Client: The target is MIP18 family-like domain-containing protein.

Target sequence: MVTKEEVLEALKAVSDPEIGYDVVNLGLVYDIQINGNRVYIKMTMTAPTCPVTPWILSEAQRVVEELPGVEACDIELVWDPPWNPKMMSDEAKQALNIDY

Starting minibinder: SKYKRKDEFSREEWRKFLEIMRRYDYKTLRRMYDELARRVKERLRENGGEFTDEDADEIAEEVAEEYFEDEEDGEYLYQFNYQYLRALARELRR

Predicted structure:
């Protein structure tokens, strides 16, 4: 049976290519629900004008569906609560300051 | 528009949309979005002056509808890109 921790770890392979950091450290993963072999994820993006959103979401679905014991992953894009920089991990906040 | 609003997509519809997006590599998607953005910016310049949010939404709808008119899966492509373009057009108006 897949765990939330395994799902989160898989999602760390998915980066926002415009920012250069992964979706977990950016604080974009809002919810993970596991029901048997199915995984449901609520994700957001840093802004509604992010043009690579579909690619990021499709990569997230792929990496989770590749996990042993997962038959399907459904991802929902949500905007509530609105994302803000405080949601990033300390590592991501430090790295992005260097990139500016 | 005859297409669904994006906030009305079910989980299964989001899954189908994301499966469609797997057909595109990042560079192809980036070029598509750059061209859509270019068309919105040109339409904003052609109208001149100040725009309301309604004007920006109309431009985004027109650009997206024209761009995806003949595409296979056009309903999904239109609906998602319209939301991006609407946000972009409103941002540029400010």
């Amino acid at each position: 049976m897949v765990t939330k921790e395994e799902v989160l770890e898989a999602l760390k392979a998915v980066s926002d290519p415009e920012i250069g950091y992964d979706v977990v450290n950016l604080g974009l993963v809002y919810d993970i629900q596991i029901n048997g072999n199915r995984v449901y994820i609520k994700m957001t993006m840093t802004a509604p004008t992010c043009p690579v959103t579909p690619w990021i979401l499709s990569e997230a679905q792929r990496v989770v569906e590749e996990l042993p014991g997962v038959e399907a992953c459904d991802i929902e894009l949500v905007w509530d609560p609105p994302w803000n920089p405080k949601m990033m991990s300390d590592e991501a906040k430090q790295a992005l300051n260097i990139d500016y | 528009s005859k297409y669904k609003r994006k906030d009305e997509f079910s989980r299964e519809e989001w899954r189908k949309f994301l499966e469609i997006m797997r057909r595109y590599d990042y560079k192809t998607l980036r070029r598509m979005y750059d061209e859509l953005a270019r068309r919105v910016k040109e339409r904003l310049r052609e109208n001149g002056g100040e725009f309301t949010d309604e004007d920006a939404d109309e431009i985004a709808e027109e650009v997206a509808e024209e761009y995806f008119e003949d595409e296979e899966d056009g309903e999904y492509l239109y609906q998602f890109n319209y939301q991006y373009l609407r946000a972009l057009a409103r941002e540029l108006r400010r």

Consultant: Every structure and every change in binding here is computed, with nothing measured.

Client: Binder F80 rests against target T53 and P54. Would the binder bind better or worse after F80M?

Consultant: Worse, by prediction. No reliable binding arrangement emerges, but a flexible methionine may cover that patch less well than a flat ring. The starting sequence remains the working design.

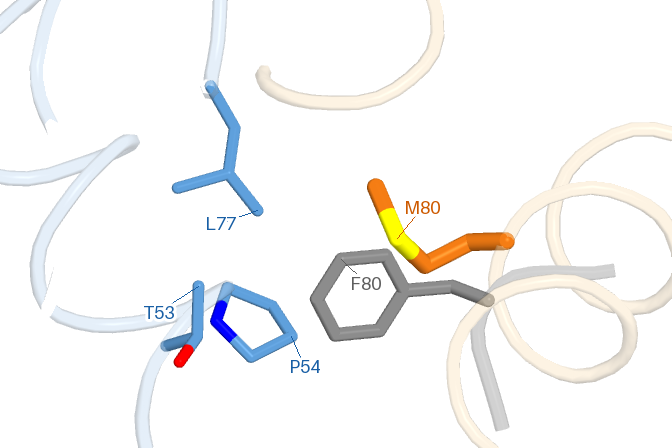
F80M near target T53, P54 and L77, with the old side chain gray, the new one orange and target residues blue. Dashes in these pictures mark polar contacts in a single prediction; only those that persist from model to model count as bonds in the text.

Client: Binder R15 forms a salt bridge with target E65 and a hydrogen bond to the C73 backbone, while binder M21 touches target P54. What happens to affinity with R15H and M21W?

Consultant: Predicted affinity holds steady. H15 hydrogen-bonds to target D74, and W21 reaches target P54 and L57. Extra packing may offset the lost charge pair. Neither swap is kept.

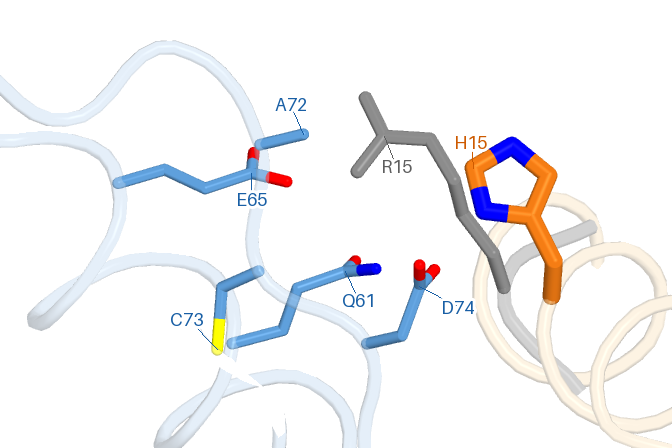
R15H beside target E65, C73 and D74.

Client: Binder L29 leans on target W55, and binder E91 has no steady partner. How's binding affected by L29K with E91R?

Consultant: Negatively, in the model, so both are dropped. The complex is too uncertain to show new contacts. Lysine's charge may suit the tryptophan less than leucine does, though either swap could be responsible.

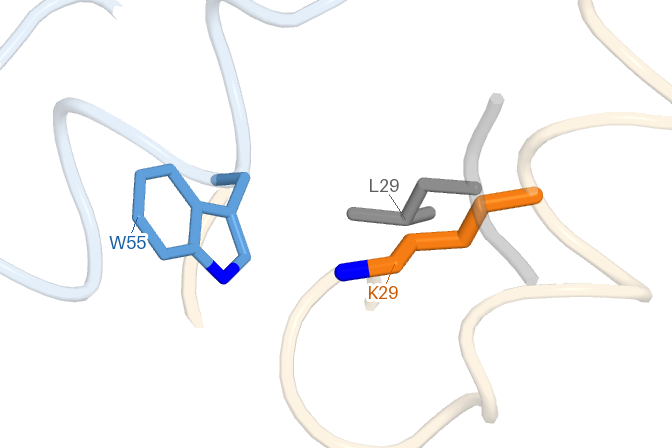
L29K by target W55, with the variant overlaid on the earlier design's pose.

Client: Binder R22 contacts target Q61 and R62 and pairs with E65; binder R30 pairs with target E18. Can R22K with R30I be regarded as beneficial?

Consultant: No, the pair is predicted to be detrimental, with no dependable placement. Isoleucine cannot form a salt bridge, a plausible cost, but the shorter lysine may contribute.

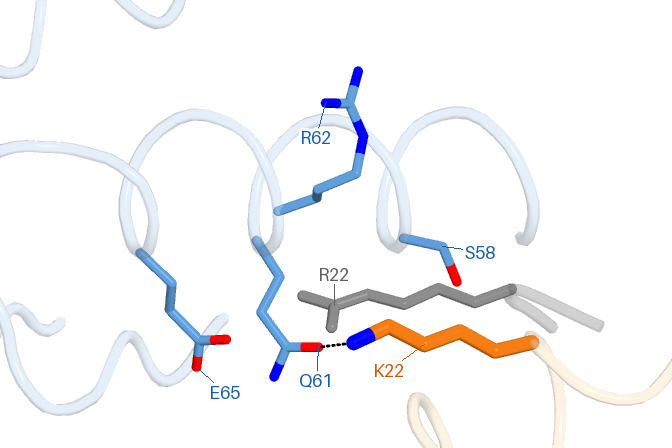
R22K among target Q61, R62 and E65.

Client: Binder F80 meets target T53 and P54, and binder Y84 meets target T49 and P51. Would binding be better or worse after F80W and Y84W?

Consultant: Better, the model suggests, and this becomes the working design. W80 keeps target T53 and P54 and adds target L77, while W84 lies against target P51. Larger rings probably cover this proline-rich surface more fully, though neither swap can take the credit alone.

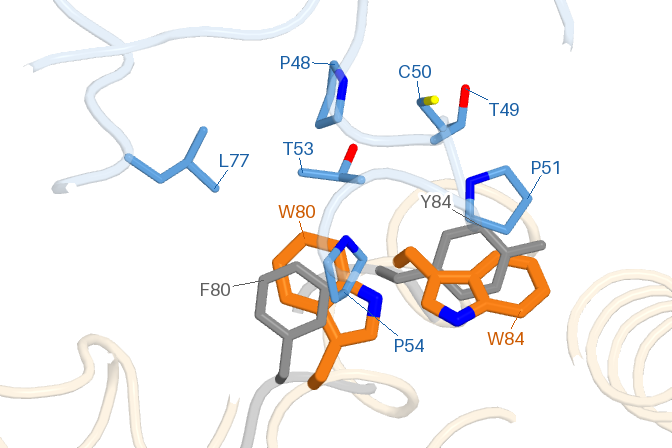
F80W and Y84W against target T49, P51, T53, P54 and L77.

Client: Binder W14 touches target L57 and L77, and binder L18 sits among target P54, L57, S58 and Q61. What happens to affinity with W14Y and L18I?

Consultant: Computed affinity falls, and the binder's position becomes uncertain. A smaller ring and a differently branched side chain may fit this largely nonpolar patch less snugly. W14 and L18 stay.

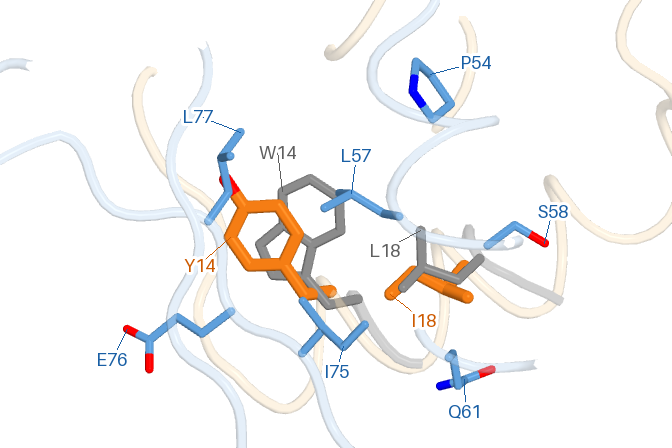
W14Y and L18I near target P54, L57, Q61 and L77.

Client: Binder R22 engages target Q61, R62 and E65. Binder Y33 touches target P51 and V52, hydrogen-bonding to the proline's backbone. How's binding affected by R22M and Y33E?

Consultant: Very negatively, by prediction, leaving no trustworthy contacts. Methionine gives up arginine's polar bonds, and glutamate brings charge to a nonpolar spot; either could hurt.

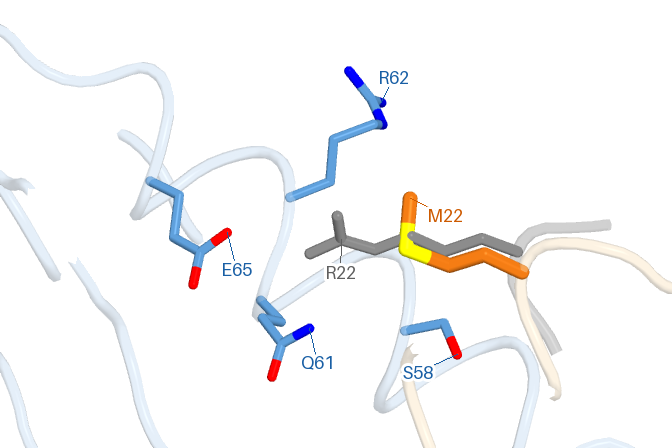
R22M beside target Q61, R62 and E65.

Client: Binder R11 lies against target Y40 and D74, and binder R22 still has those same partners. Can R11L with R22L be considered beneficial?

Consultant: No, it is expected to be strongly detrimental. The model settles on no clear complex. Leucine may be too short and greasy for one or both of these polar surroundings.

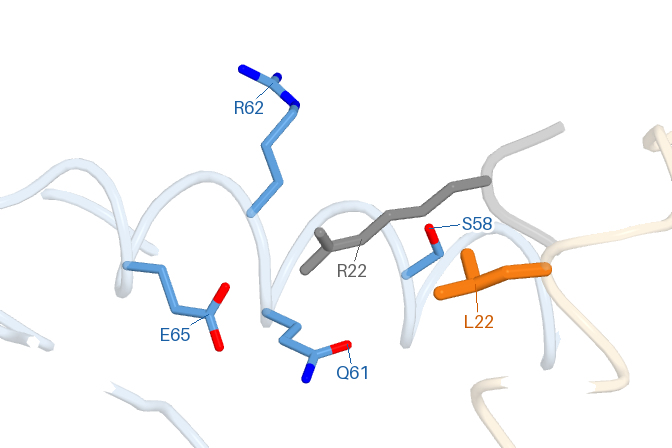
R22L near target S58, Q61, R62 and E65.

Client: Would binding be better or worse after R22H alone, given the arginine's bonds to target Q61 and E65?

Consultant: Neither, it is predicted to be similar. H22 hydrogen-bonds to target Q61 and touches S58 and R62, without the salt bridge. That charge pair therefore seems dispensable here, at least with histidine in its place. The working design keeps R22.

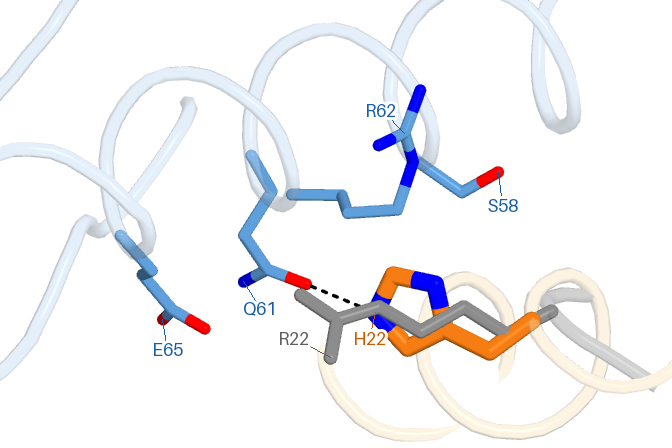
R22H among target S58, Q61, R62 and E65.

Client: Binder E19, in the first helix, makes no lasting target contact. What happens to affinity when E19R is introduced?

Consultant: Predicted affinity rises sharply, and the swap joins the working design. R19 forms a salt bridge with target E65 and a backbone-mediated hydrogen bond with target Q61. Reversing the charge probably turns repulsion near that glutamate into attraction, so even a position without contacts can be worth changing.

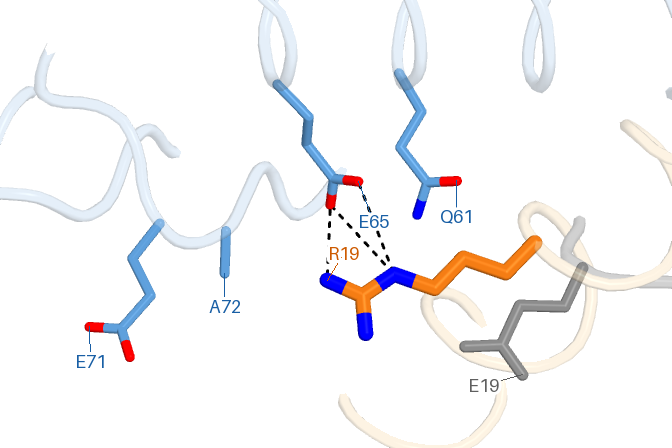
E19R near target Q61, E65 and E71.

Client: Binder R15 now bonds with target D74 and Q61, close to the like-charged target R38. Binder F17 touches target P54. How's binding affected by R15Q and F17G?

Consultant: Negatively, and by a wide computed margin. Q15 hydrogen-bonds to target Q61 and the I75 backbone but loses the salt bridge. G17 has no steady contact, and binder W14 loses target L57 and L77. Glycine removes a ring and may also loosen the helix, though its share is unclear.

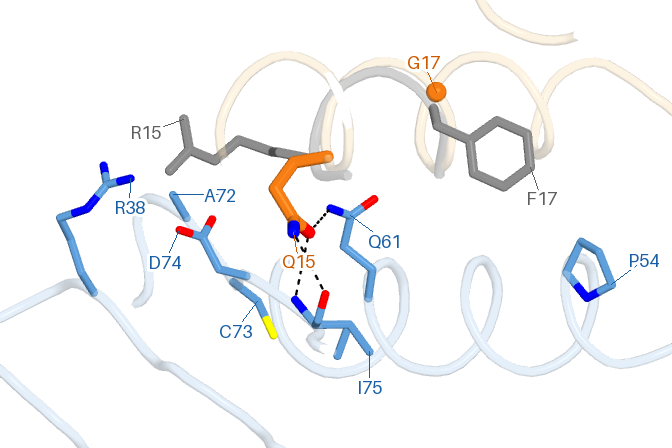
R15Q and F17G with target P54, Q61, D74 and I75.

Client: Binder R22 touches target S58 and R62 and pairs with E65. Binder W84 covers target T49 and P51, hydrogen-bonding to the T49 and C50 backbone. Can R22K with W84Y be regarded as beneficial?

Consultant: No, it is modelled as highly detrimental. Yet K22 bonds to target Q61 and E65, and Y84 engages the target loop from P48 to P51, plus T53. Binder W14, R15 and L18 shed some contacts, but the local picture doesn't explain so large a drop.

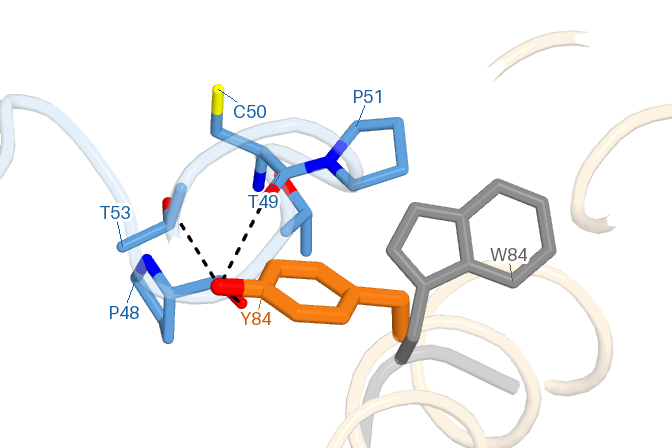
W84Y by target P48, T49, C50, P51 and T53, with the old binder overlaid on the new pose.

Client: Binder L29 touches target W55, and binder E91 now hydrogen-bonds to target T49. Would binding be better or worse after L29F and E91R?

Consultant: Far worse, the prediction says. F29 spreads across target P51, V52, P54 and W55, while R91 only grazes target T49 and binder W14 loses target L77. The bulkier ring may displace its neighbours, or the lost hydrogen bond may matter. Both designs altering L29 include E91R, so the effects can't be separated.

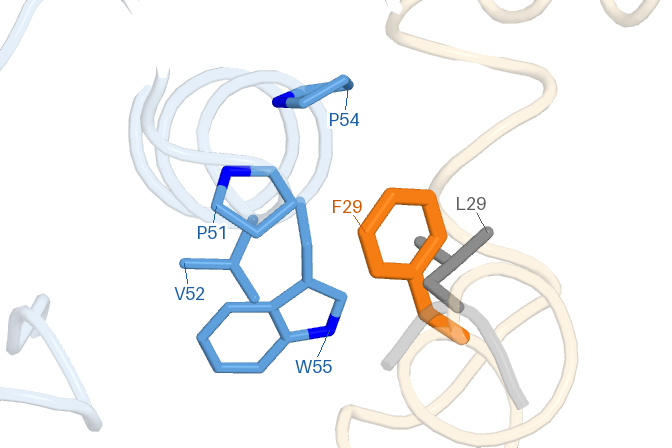
L29F against target P51, V52, P54 and W55.

Client: The binder's own L77 and Q79, in its fourth helix, have no steady target partners. What happens to affinity with L77M and Q79N?

Consultant: Modelled affinity rises, and both enter the working design. Neither new residue holds a target contact. Elsewhere, binder R30 gains target V52, while binder R22 and Y33 lose some packing. The contacts don't explain the gain; an indirect effect on helix positioning is possible.

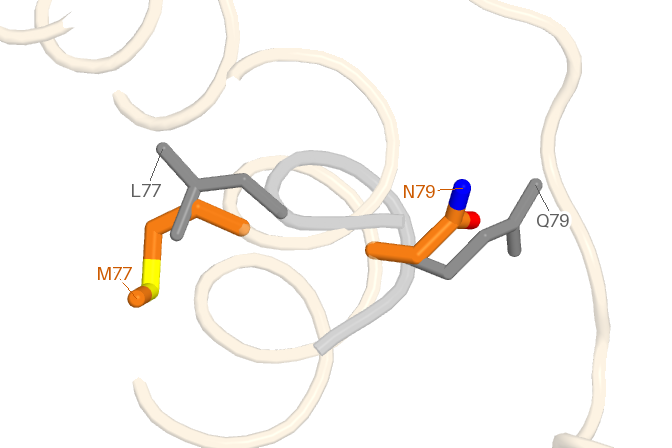
L77M and Q79N on the binder, with no target residue near enough to draw.

Client: Binder R19 bonds to target Q61 and E65. Binder Y26 nestles among target P17, V52 and W55 and hydrogen-bonds to E18. How's binding affected by R19E with Y26R?

Consultant: Very negatively, as computed, with no reliable arrangement to inspect. Undoing the favorable charge reversal at 19 probably hurts, and losing the ring at 26 may add to it.

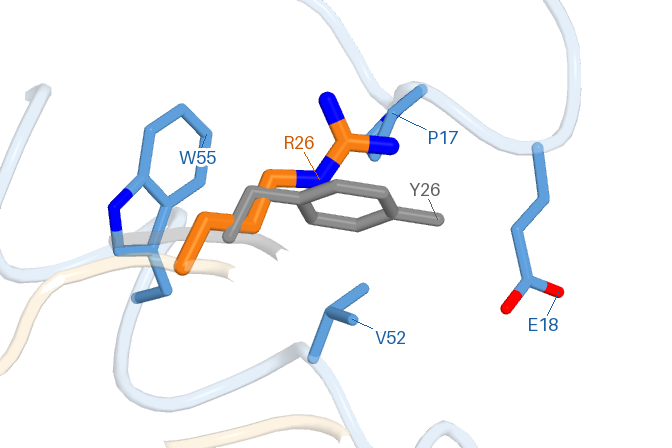
Y26R near target P17, E18, V52 and W55.

Client: Binder R19 pairs with target E65, while binder R30 pairs with target E18 and touches P51 and V52. Can R19D with R30T be counted as beneficial?

Consultant: No, it is predicted to be severely detrimental. D19 hydrogen-bonds to target Q61 but puts negative charge beside E65, and T30 makes no lasting contact. That fits a preference for positive charge opposite these glutamates, although the swaps aren't isolated.

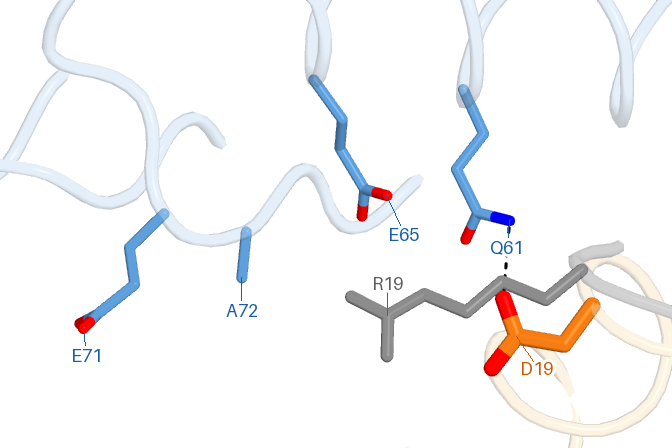
R19D beside target Q61, E65 and E71.

Client: Binder R22 bonds to target Q61 and E65, and binder R30 to target E18. Would the present working design bind better or worse after R22K and R30I?

Consultant: Far worse in the model, again without a credible placement. The improvements made since don't rescue this pair, and losing the salt bridge to target E18 remains a plausible cause.

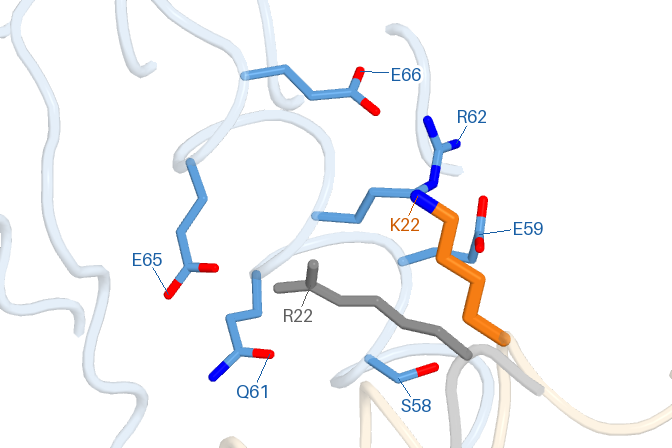
R22K near target Q61, R62 and E65, with the variant overlaid on the earlier design's pose.

Client: Binder M21 rests on target P54, and binder Y24, in a loop, just brushes target W55. What happens to affinity with M21R and Y24E?

Consultant: Expected affinity falls steeply. R21 touches target P54, W55 and S58, E24 has no steady partner, and binder R15 and R19 lose their hydrogen bonds to target Q61. Since a design with W21 is tolerated, charge seems a likelier problem there than size, though Y24E may also matter.

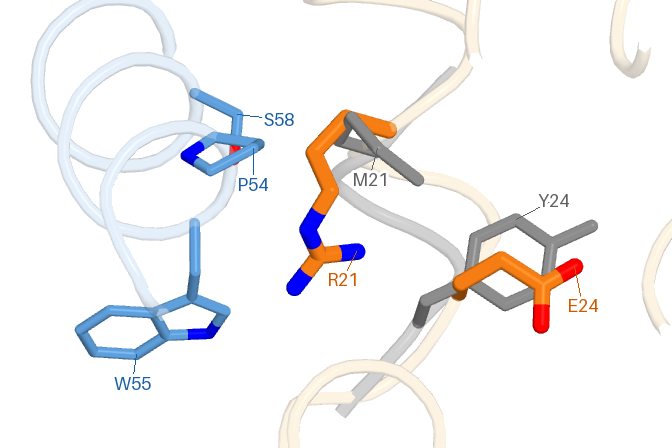
M21R and Y24E by target P54, W55 and S58.

Client: Binder R15 bonds to target D74 and Q61, and binder Y26 contacts target P17, E18, V52 and W55. How's binding affected by R15M and Y26H?

Consultant: Negatively, by prediction, so neither is kept. M15 touches target D74 without a salt bridge. H26 retains target P17 and W55 but loses V52 and the hydrogen bond to E18. Losses at either position could account for the decline.

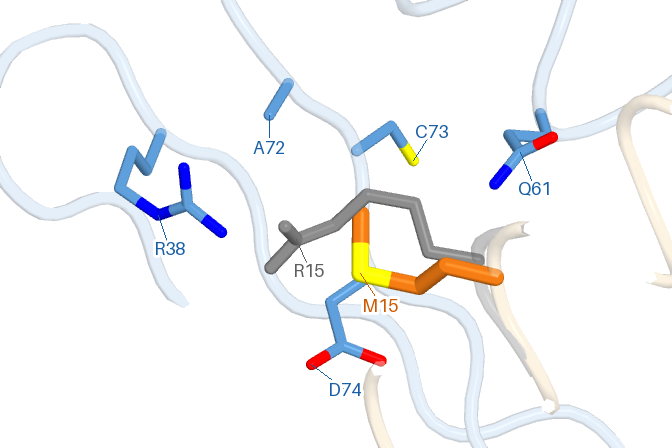
R15M among target R38, Q61 and D74.

Client: Which design comes out best overall?

Consultant: The one carrying E19R, L77M, Q79N, F80W and Y84W. It is predicted to bind far better than the start, with a confidently modelled interface.

Final sequence: SKYKRKDEFSREEWRKFLRIMRRYDYKTLRRMYDELARRVKERLRENGGEFTDEDADEIAEEVAEEYFEDEEDGEYMYNWNYQWLRALARELRR

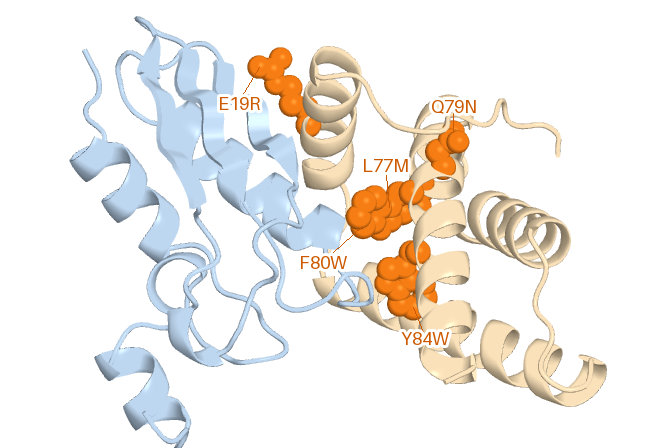
The whole final complex, with the target pale blue, the binder pale orange and side chains that differ from the start as orange spheres.

Client: What does this target want from a binder?

Consultant: The predictions favor nonpolar and aromatic cover across the target's stretch from P51 to L57 and its L77. On the binder, that means W14, F17, L18 and M21 in the first helix, Y26, L29 and Y33 in the second, and the tryptophans at 80 and 84 in the fourth. Binder W84, L88 and E91 also meet target T49.

Around that patch, they favor long, positive side chains facing acids: binder R19 and R22 at target E65, binder R15 at target D74, and binder R30 at target E18. Arginine at 19 has the clearest support, while 22 also accepts histidine. Binder M77 and N79 are favored together, for reasons the contacts don't reveal.

They argue against an acid at binder position 19 or methionine at 80. More tentatively, because the evidence comes from paired swaps, they disfavor new charges at 21, 26, 29 or 33, shrinking the interface aromatics, and giving up R30. More contacts at a swapped residue don't guarantee better predicted binding, especially when others disappear elsewhere.